Minibinder design against the transcriptional regulator MraZ

The target was the transcriptional regulator MraZ from Candidatus Nealsonbacteria.

Target sequence: MRGALGKKTVITTGLENCLVIYPLKEWQKLTQKLENLPSGQVDARGLARIMLSGAVDAGLDKLGRILIPDYLKNYAFLKKNVAILGLSNRIEVWDERRWREYKEKTEKEIGDMASRLQQLGF

Starting binder sequence: SMYVPILKPEVITDGDGNEWVSVVKRDENGNIIMQQDVPKEEYLEELEKAEEEDGKEDYAKTVFEAQ

All structures and binding outcomes described here were predicted by computation, and none was measured.

1. Introducing Gln35Ser into the binder increased its predicted affinity for the target. This position, in the binder's fourth strand, only grazed target Lys7 with either side chain, so the contacts did not explain the gain. The candidate became the baseline.

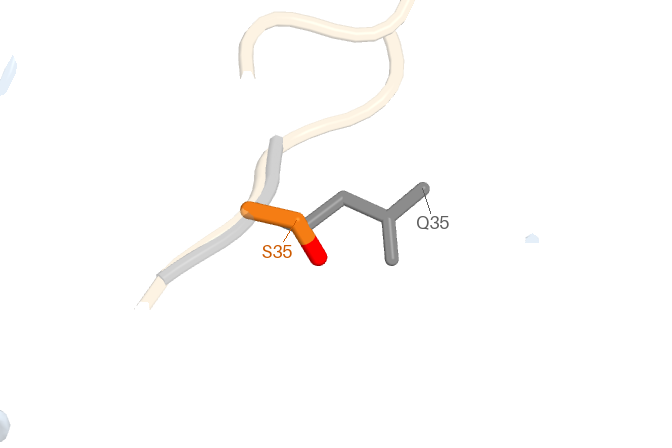
Gln35Ser, with no target residue near enough to draw; close-ups show the old side chain in gray, the new one in orange and target residues in blue. Throughout, dashed lines are the polar contacts of just the one model drawn; the text goes by what most predictions agree on, which may be fewer bonds.

2. Under Glu46Ala, computed affinity held about steady. In the binder's helix, alanine rested against target Lys62 and Leu63 just as glutamate had. Neither the length nor the charge of the glutamate seemed necessary, despite the neighbouring lysine. The baseline was kept.

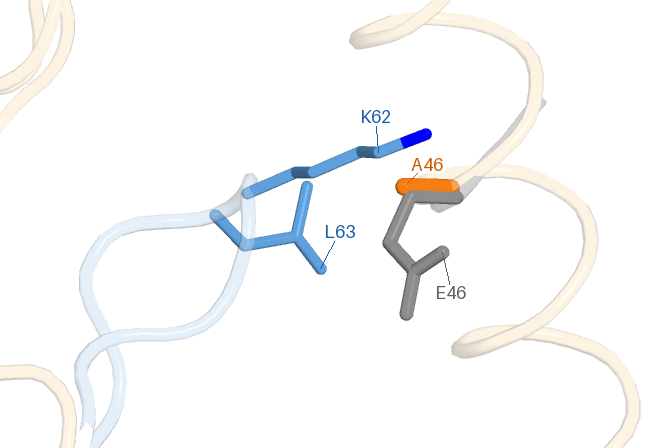
Glu46Ala with target Lys62 and Leu63.

3. With Thr62Val, the binder's modelled hold on the target was essentially unchanged. Threonine, in the fifth strand, lay against target Ile84. Valine, which has a similar shape but no hydroxyl, reached target Val82 as well, and binder Lys61 gained contact with target Lys80. The site appeared to accept either small branched residue, and the mutation was not carried forward.

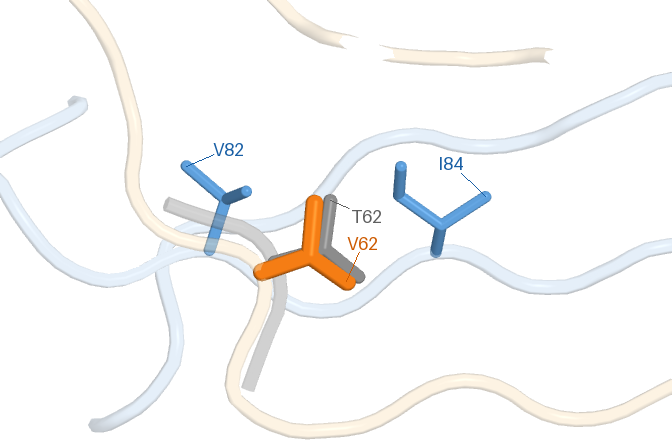
Thr62Val with target Val82 and Ile84.

4. Against the baseline, Leu7Ile together with Glu28Ile was predicted to make a far poorer binder. In the loop after the first strand, Ile7 kept leucine's contact with target Leu60 and its backbone hydrogen bond to target Gly64, but no longer nestled against that glycine. In another loop, Ile28 lost glutamate's faint contact with target Gly86. Binder Ile33 also came away from target Arg90 and Ile91, while binder Glu65 gained a backbone bond to target Ile84. This candidate alone could not assign the loss to either mutation, and both were dropped.

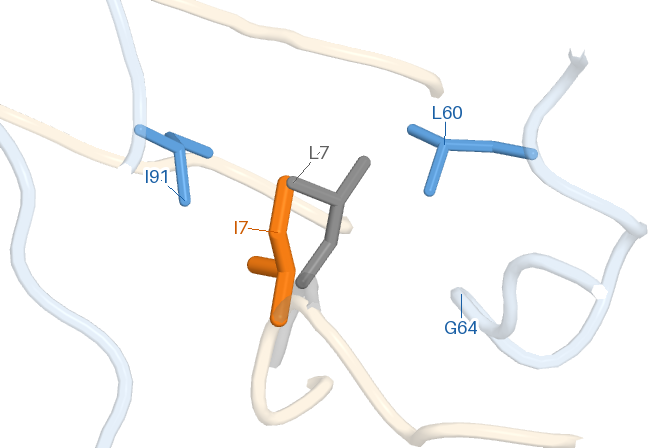
Leu7Ile with target Leu60, Gly64 and Ile91.

5. Leu7Phe was a large loss for predicted binding. Phenylalanine kept the contact with target Leu60 and the backbone bond to target Gly64. It reached target Ile91 but gave up the snug fit against Gly64, and binder Ile33 lost target Arg90. The site probably depended on leucine's particular shape, for which a larger hydrophobic group was no substitute. Leu7 stayed.

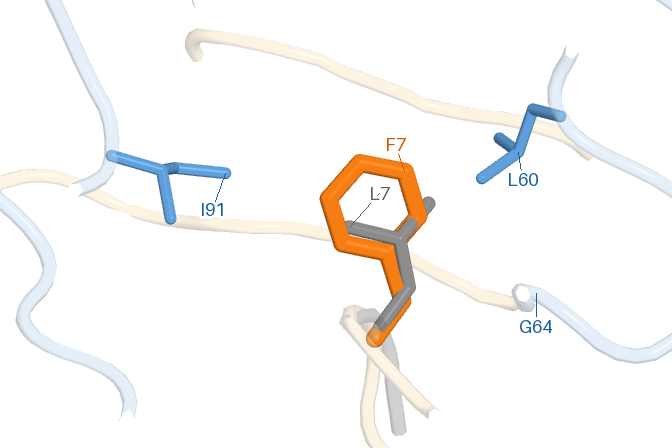
Leu7Phe with target Leu60, Gly64 and Ile91.

6. Introducing Phe64Leu left predicted affinity about where it was. In the fifth strand, phenylalanine had touched target Ala83 and Trp99 while its backbone bonded to target Ile84. Leucine retained all of this except Trp99, which suggested that the ring's contact with the tryptophan was dispensable. The baseline did not change.

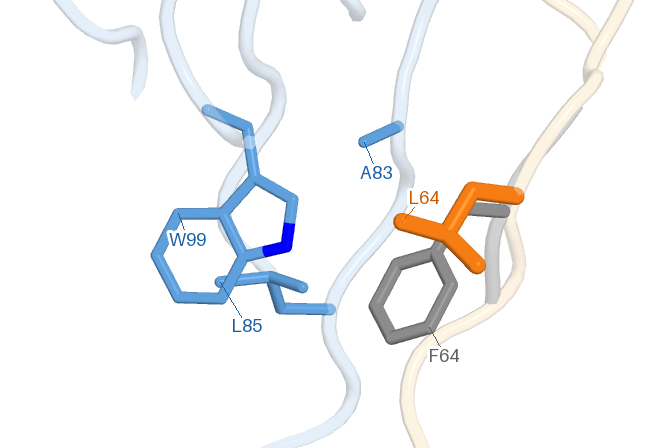
Phe64Leu with target Ala83, Leu85 and Trp99.

7. Under Arg26Phe and Phe64Lys, computed affinity fell sharply. In the third strand, Phe26 lost arginine's slight contact with target Gly86. Lys64 only skimmed target Ala83 and Ile84, without the backbone bond or the Trp99 contact. Binder Ile6, Val23 and Ile33 also lost target Ile91, Gly64 and Leu87, respectively. A positive charge may have suited the hydrophobic surface beside position 64 poorly, but Arg26Phe could also have been responsible. Neither was kept.

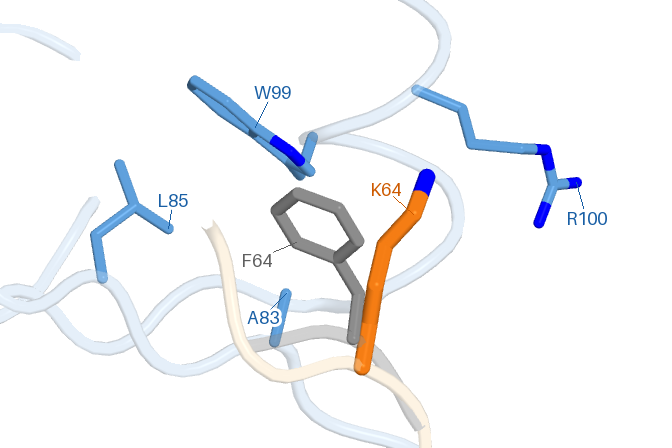
Phe64Lys with target Ala83, Leu85, Trp99 and Arg100.

8. With Tyr3Val and Ile6Asn, the modelled hold loosened greatly, and the binder could no longer be placed reliably on the target. Tyr3, in the first strand, had covered target Arg65 and Leu67. Ile6, just beyond that strand, had sat among target Ile21, Ile66 and Ile91, with a backbone bond to target Gly64. Valine offers less surface than tyrosine, and polar asparagine is a poor match for an isoleucine cluster, so either change could have undermined this region. Both were discarded.

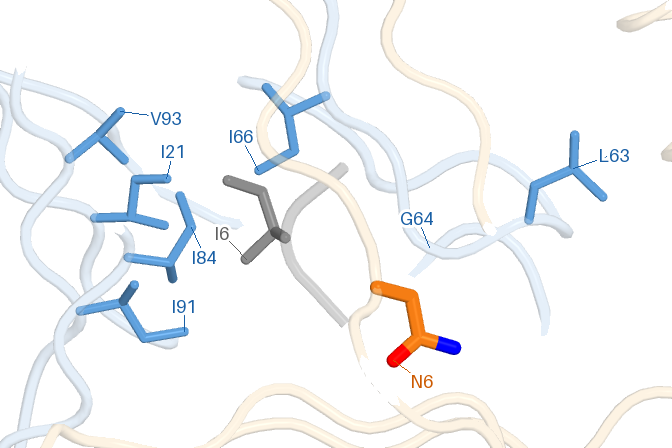
Ile6Asn, laid onto the earlier design's pose, with target residues including Ile21, Gly64, Ile66 and Ile91.

9. Compared with the baseline, the candidate carrying Ile33Val and Asp37Tyr was predicted to bind far more weakly. Both positions were in the fourth strand, where Ile33 had lain across target Gly86, Leu87, Arg90 and Ile91, and Asp37 had touched target Met1. The binder shifted on the target, and neither new residue found a lasting contact. Binder Val4, Pro5 and Ile6 gained contacts, while Val23, Lys25 and Met34 lost some. A shorter side chain at 33 or a bulky ring at 37 might have caused the movement, and the pair was set aside.

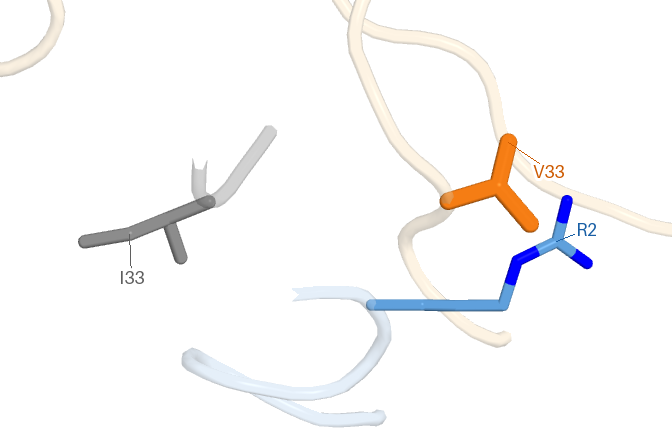
Ile33Val with target Arg2, shown with the old binder laid onto the new pose.

10. Ile33Leu with Ala50Leu was a loss for predicted binding. Leu33 kept target Arg90 and Ile91 but exchanged Gly86 and Leu87 for Asn89. In the helix, Leu50 settled against target Leu63, which alanine had only brushed along with Arg65. Binder Glu28 also gained contact with target Ser88, including a hydrogen bond to its backbone. The new contacts may not have compensated for the altered fit at 33, although the mutations were not separated. The baseline stood.

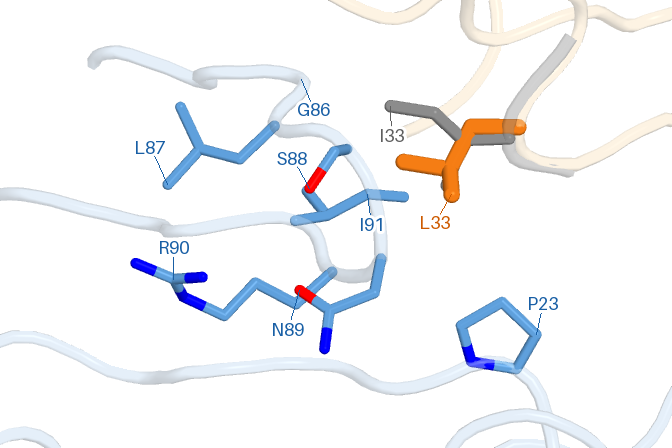
Ile33Leu with target Pro23 and the stretch from Gly86 to Ile91.

11. Introducing Glu65Ile and Gln67Ile decreased predicted affinity. Ile65, in the fifth strand, made firmer contact with target Ile84 than glutamate had, while the terminal Ile67 lost glutamine's light touch on target Gly86. Binder Pro5, Ile6 and Lys25 gained contacts, but binder Ile33 lost target Ile91. A more hydrophobic tail thus brought no net benefit, for reasons the contacts left unclear. Neither mutation was retained.

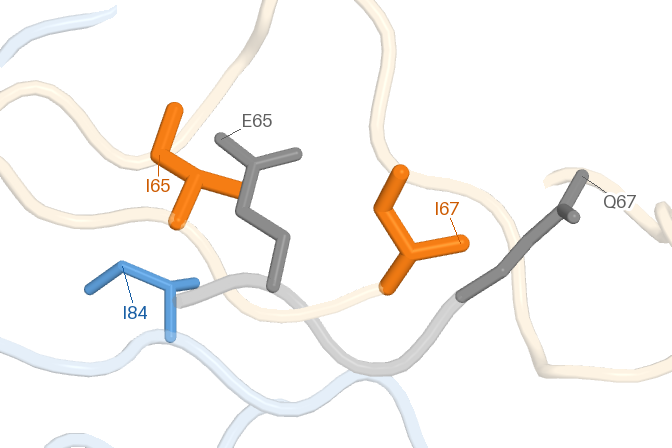
Glu65Ile and Gln67Ile with target Ile84.

12. Under Pro5Glu and Val63Leu, computed affinity dropped steeply. Local contacts hardly changed. Glu5, in the first strand, remained at the fringe of target Gly64, Arg65 and Ile84. Leu63, in the fifth strand, still met target Asn81 and Glu96 and bonded to the backbone of target Val82. The losses came elsewhere, as binder Ile33 left target Arg90 and Ile91, and binder Met34 left target Leu60. Removing a rigid proline or a strand-favoring valine may have disturbed how the binder sat. Both mutations were dropped.

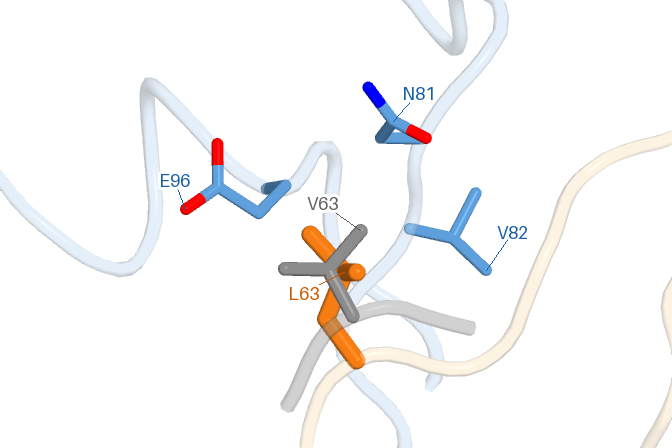
Val63Leu with target Asn81, Val82 and Glu96.

13. With Leu7Ile alone, the modelled hold loosened greatly. This time isoleucine preserved leucine's contacts with target Leu60 and Gly64, including the backbone bond. Around it, binder Ile6 traded target Ile91 for Leu60, binder Val23 lost target Gly64, and binder Ile33 lost target Gly86, while Val4 and Pro5 gained contacts. Branching closer to the backbone may have forced the neighbouring residues to adjust. This mutation was enough for a loss like that of candidate 4, and Leu7 stayed.

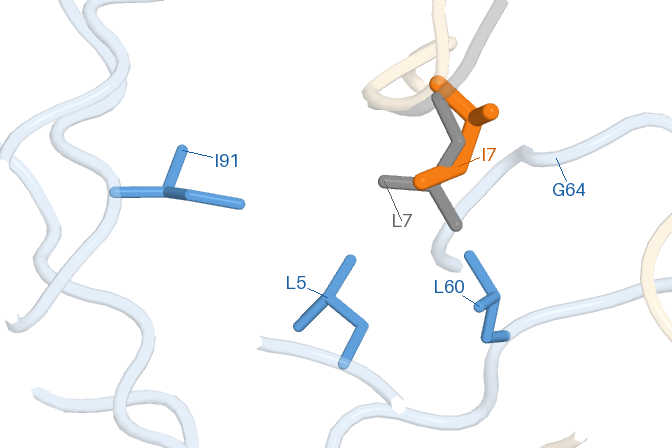
Leu7Ile with target Leu5, Leu60, Gly64 and Ile91.

14. Relative to the baseline, Tyr3Asp with Leu7Asn was predicted to leave a far poorer binder, and no trustworthy arrangement of the complex emerged. The mutations removed the ring that had covered target Arg65 and Leu67 and the leucine that had fitted against target Leu60 and Gly64. Short polar side chains probably could not replace that packing, though their separate effects were unknown. The candidate was discarded.

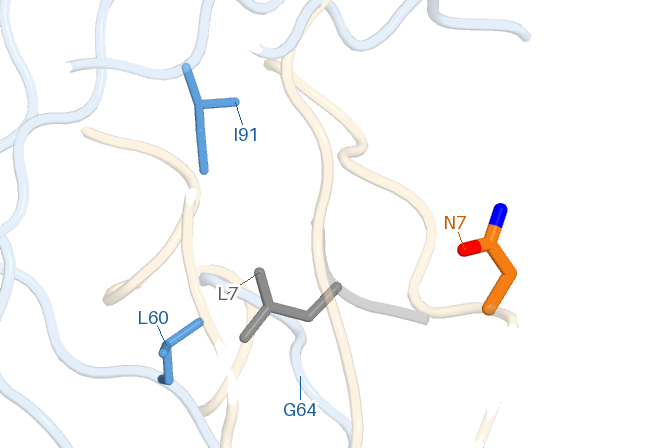
Leu7Asn, laid onto the earlier design's pose, with target Leu60, Gly64 and Ile91.

15. Tyr59Phe was roughly neutral for predicted binding. In the loop before the fifth strand, tyrosine's backbone had hydrogen-bonded to target Lys80, whereas phenylalanine leaned on target Arg65 instead. Binder Glu65 gained a backbone bond to target Ile84 and contact with target Leu85. The tyrosine hydroxyl seemed unnecessary, but removing it gave no advantage, so the baseline remained.

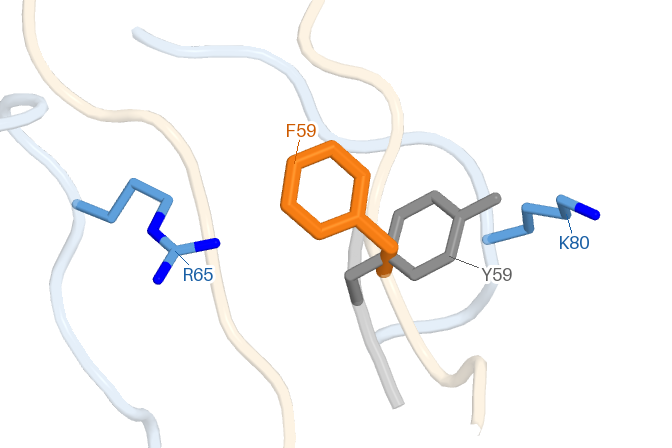
Tyr59Phe with target Arg65 and Lys80.

16. Introducing Ile12Leu and Glu42Asp lowered predicted affinity. Position 12, in the second strand, had no persistent target contact with either residue. In the helix, Glu42 had formed a salt bridge with target Lys62, which the shorter aspartate scarcely reached. Losing that bridge was a plausible cause, although an effect of Leu12 on the binder's fold could not be excluded. Neither mutation was kept.

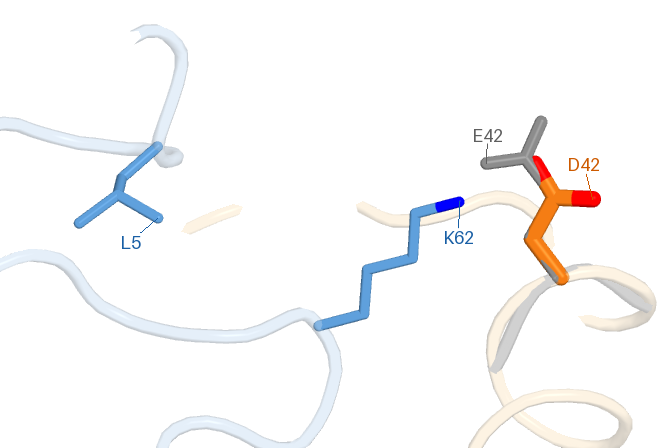
Glu42Asp with target Leu5 and Lys62.

17. Under Val11Lys and Phe64His, computed affinity went up. Position 11, in the second strand, stayed clear of the target. His64 lay against target Ile84, giving up phenylalanine's contacts with Ala83 and Trp99 and its backbone bond. Binder Glu65 now made a backbone bond to Ile84, binder Pro5 and Lys61 gained contact with target Arg65 and Lys80, respectively, and binder Val63 lost target Glu96. The fifth strand may have settled more favorably, but the Glu65 bond had also appeared in candidates 4 and 15 without a gain. Neither mutation could be credited alone, and both entered the baseline.

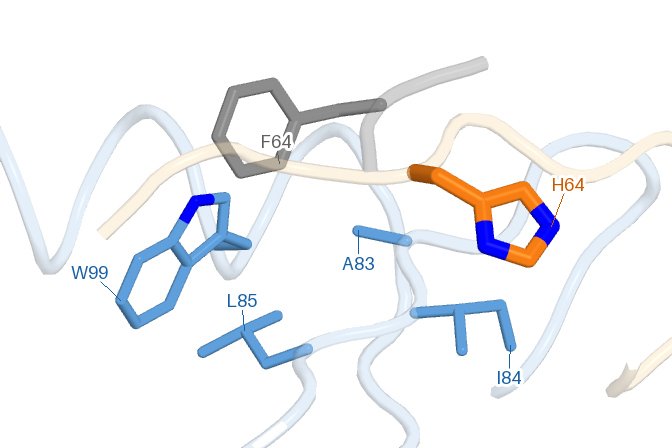
Phe64His with target Ala83, Ile84, Leu85 and Trp99.

Candidate 17 was the best design overall. It carried Val11Lys, Gln35Ser and Phe64His, had a confidently modelled interface, and was predicted to bind far better than the starting design.

Final binder sequence: SMYVPILKPEKITDGDGNEWVSVVKRDENGNIIMSQDVPKEEYLEELEKAEEEDGKEDYAKTVHEAQ

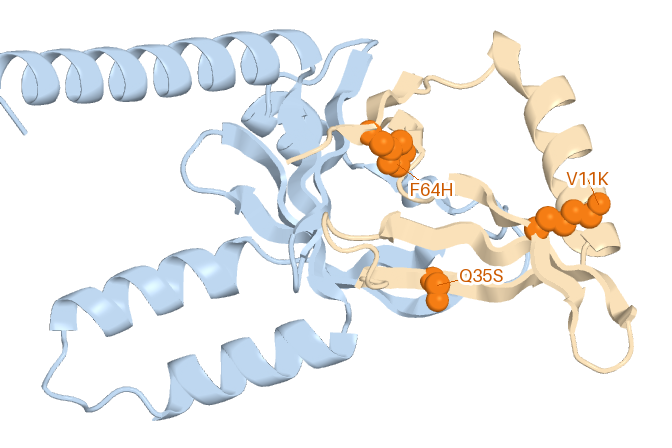
The whole final complex, with the target in pale blue, the binder in pale orange and the side chains that differ from the start as orange spheres.

Overall, the predictions favored a binder that paired its backbone with two stretches of the target: binder residues 2 to 7 along target Gly64 to Ile68, and binder residues 61 to 65 along target Lys80 to Ile84. They also favored closely fitted hydrophobic side chains. The clearest case was binder Leu7 against target Leu60 and Gly64, where isoleucine and phenylalanine each caused a large predicted loss.

Evidence from paired mutations supported keeping an aromatic residue at binder position 3 over target Arg65 and Leu67, isoleucine at 6 in the target's isoleucine cluster, and isoleucine at 33 across target Gly86, Leu87, Arg90 and Ile91. Ile33 lost contacts in many of the poorer candidates, even when the mutations lay elsewhere. At binder position 42, the predictions leaned toward an acid long enough to reach target Lys62.

Binder positions 46, 59 and 62 tolerated the substitutions tried, serine was preferred to glutamine at 35, and position 64 accepted leucine or, alongside Lys11, histidine. The predictions argued against reshaping Leu7, against combinations that put short polar residues at 3, 6 or 7, and against assuming that extra hydrophobic contact would help.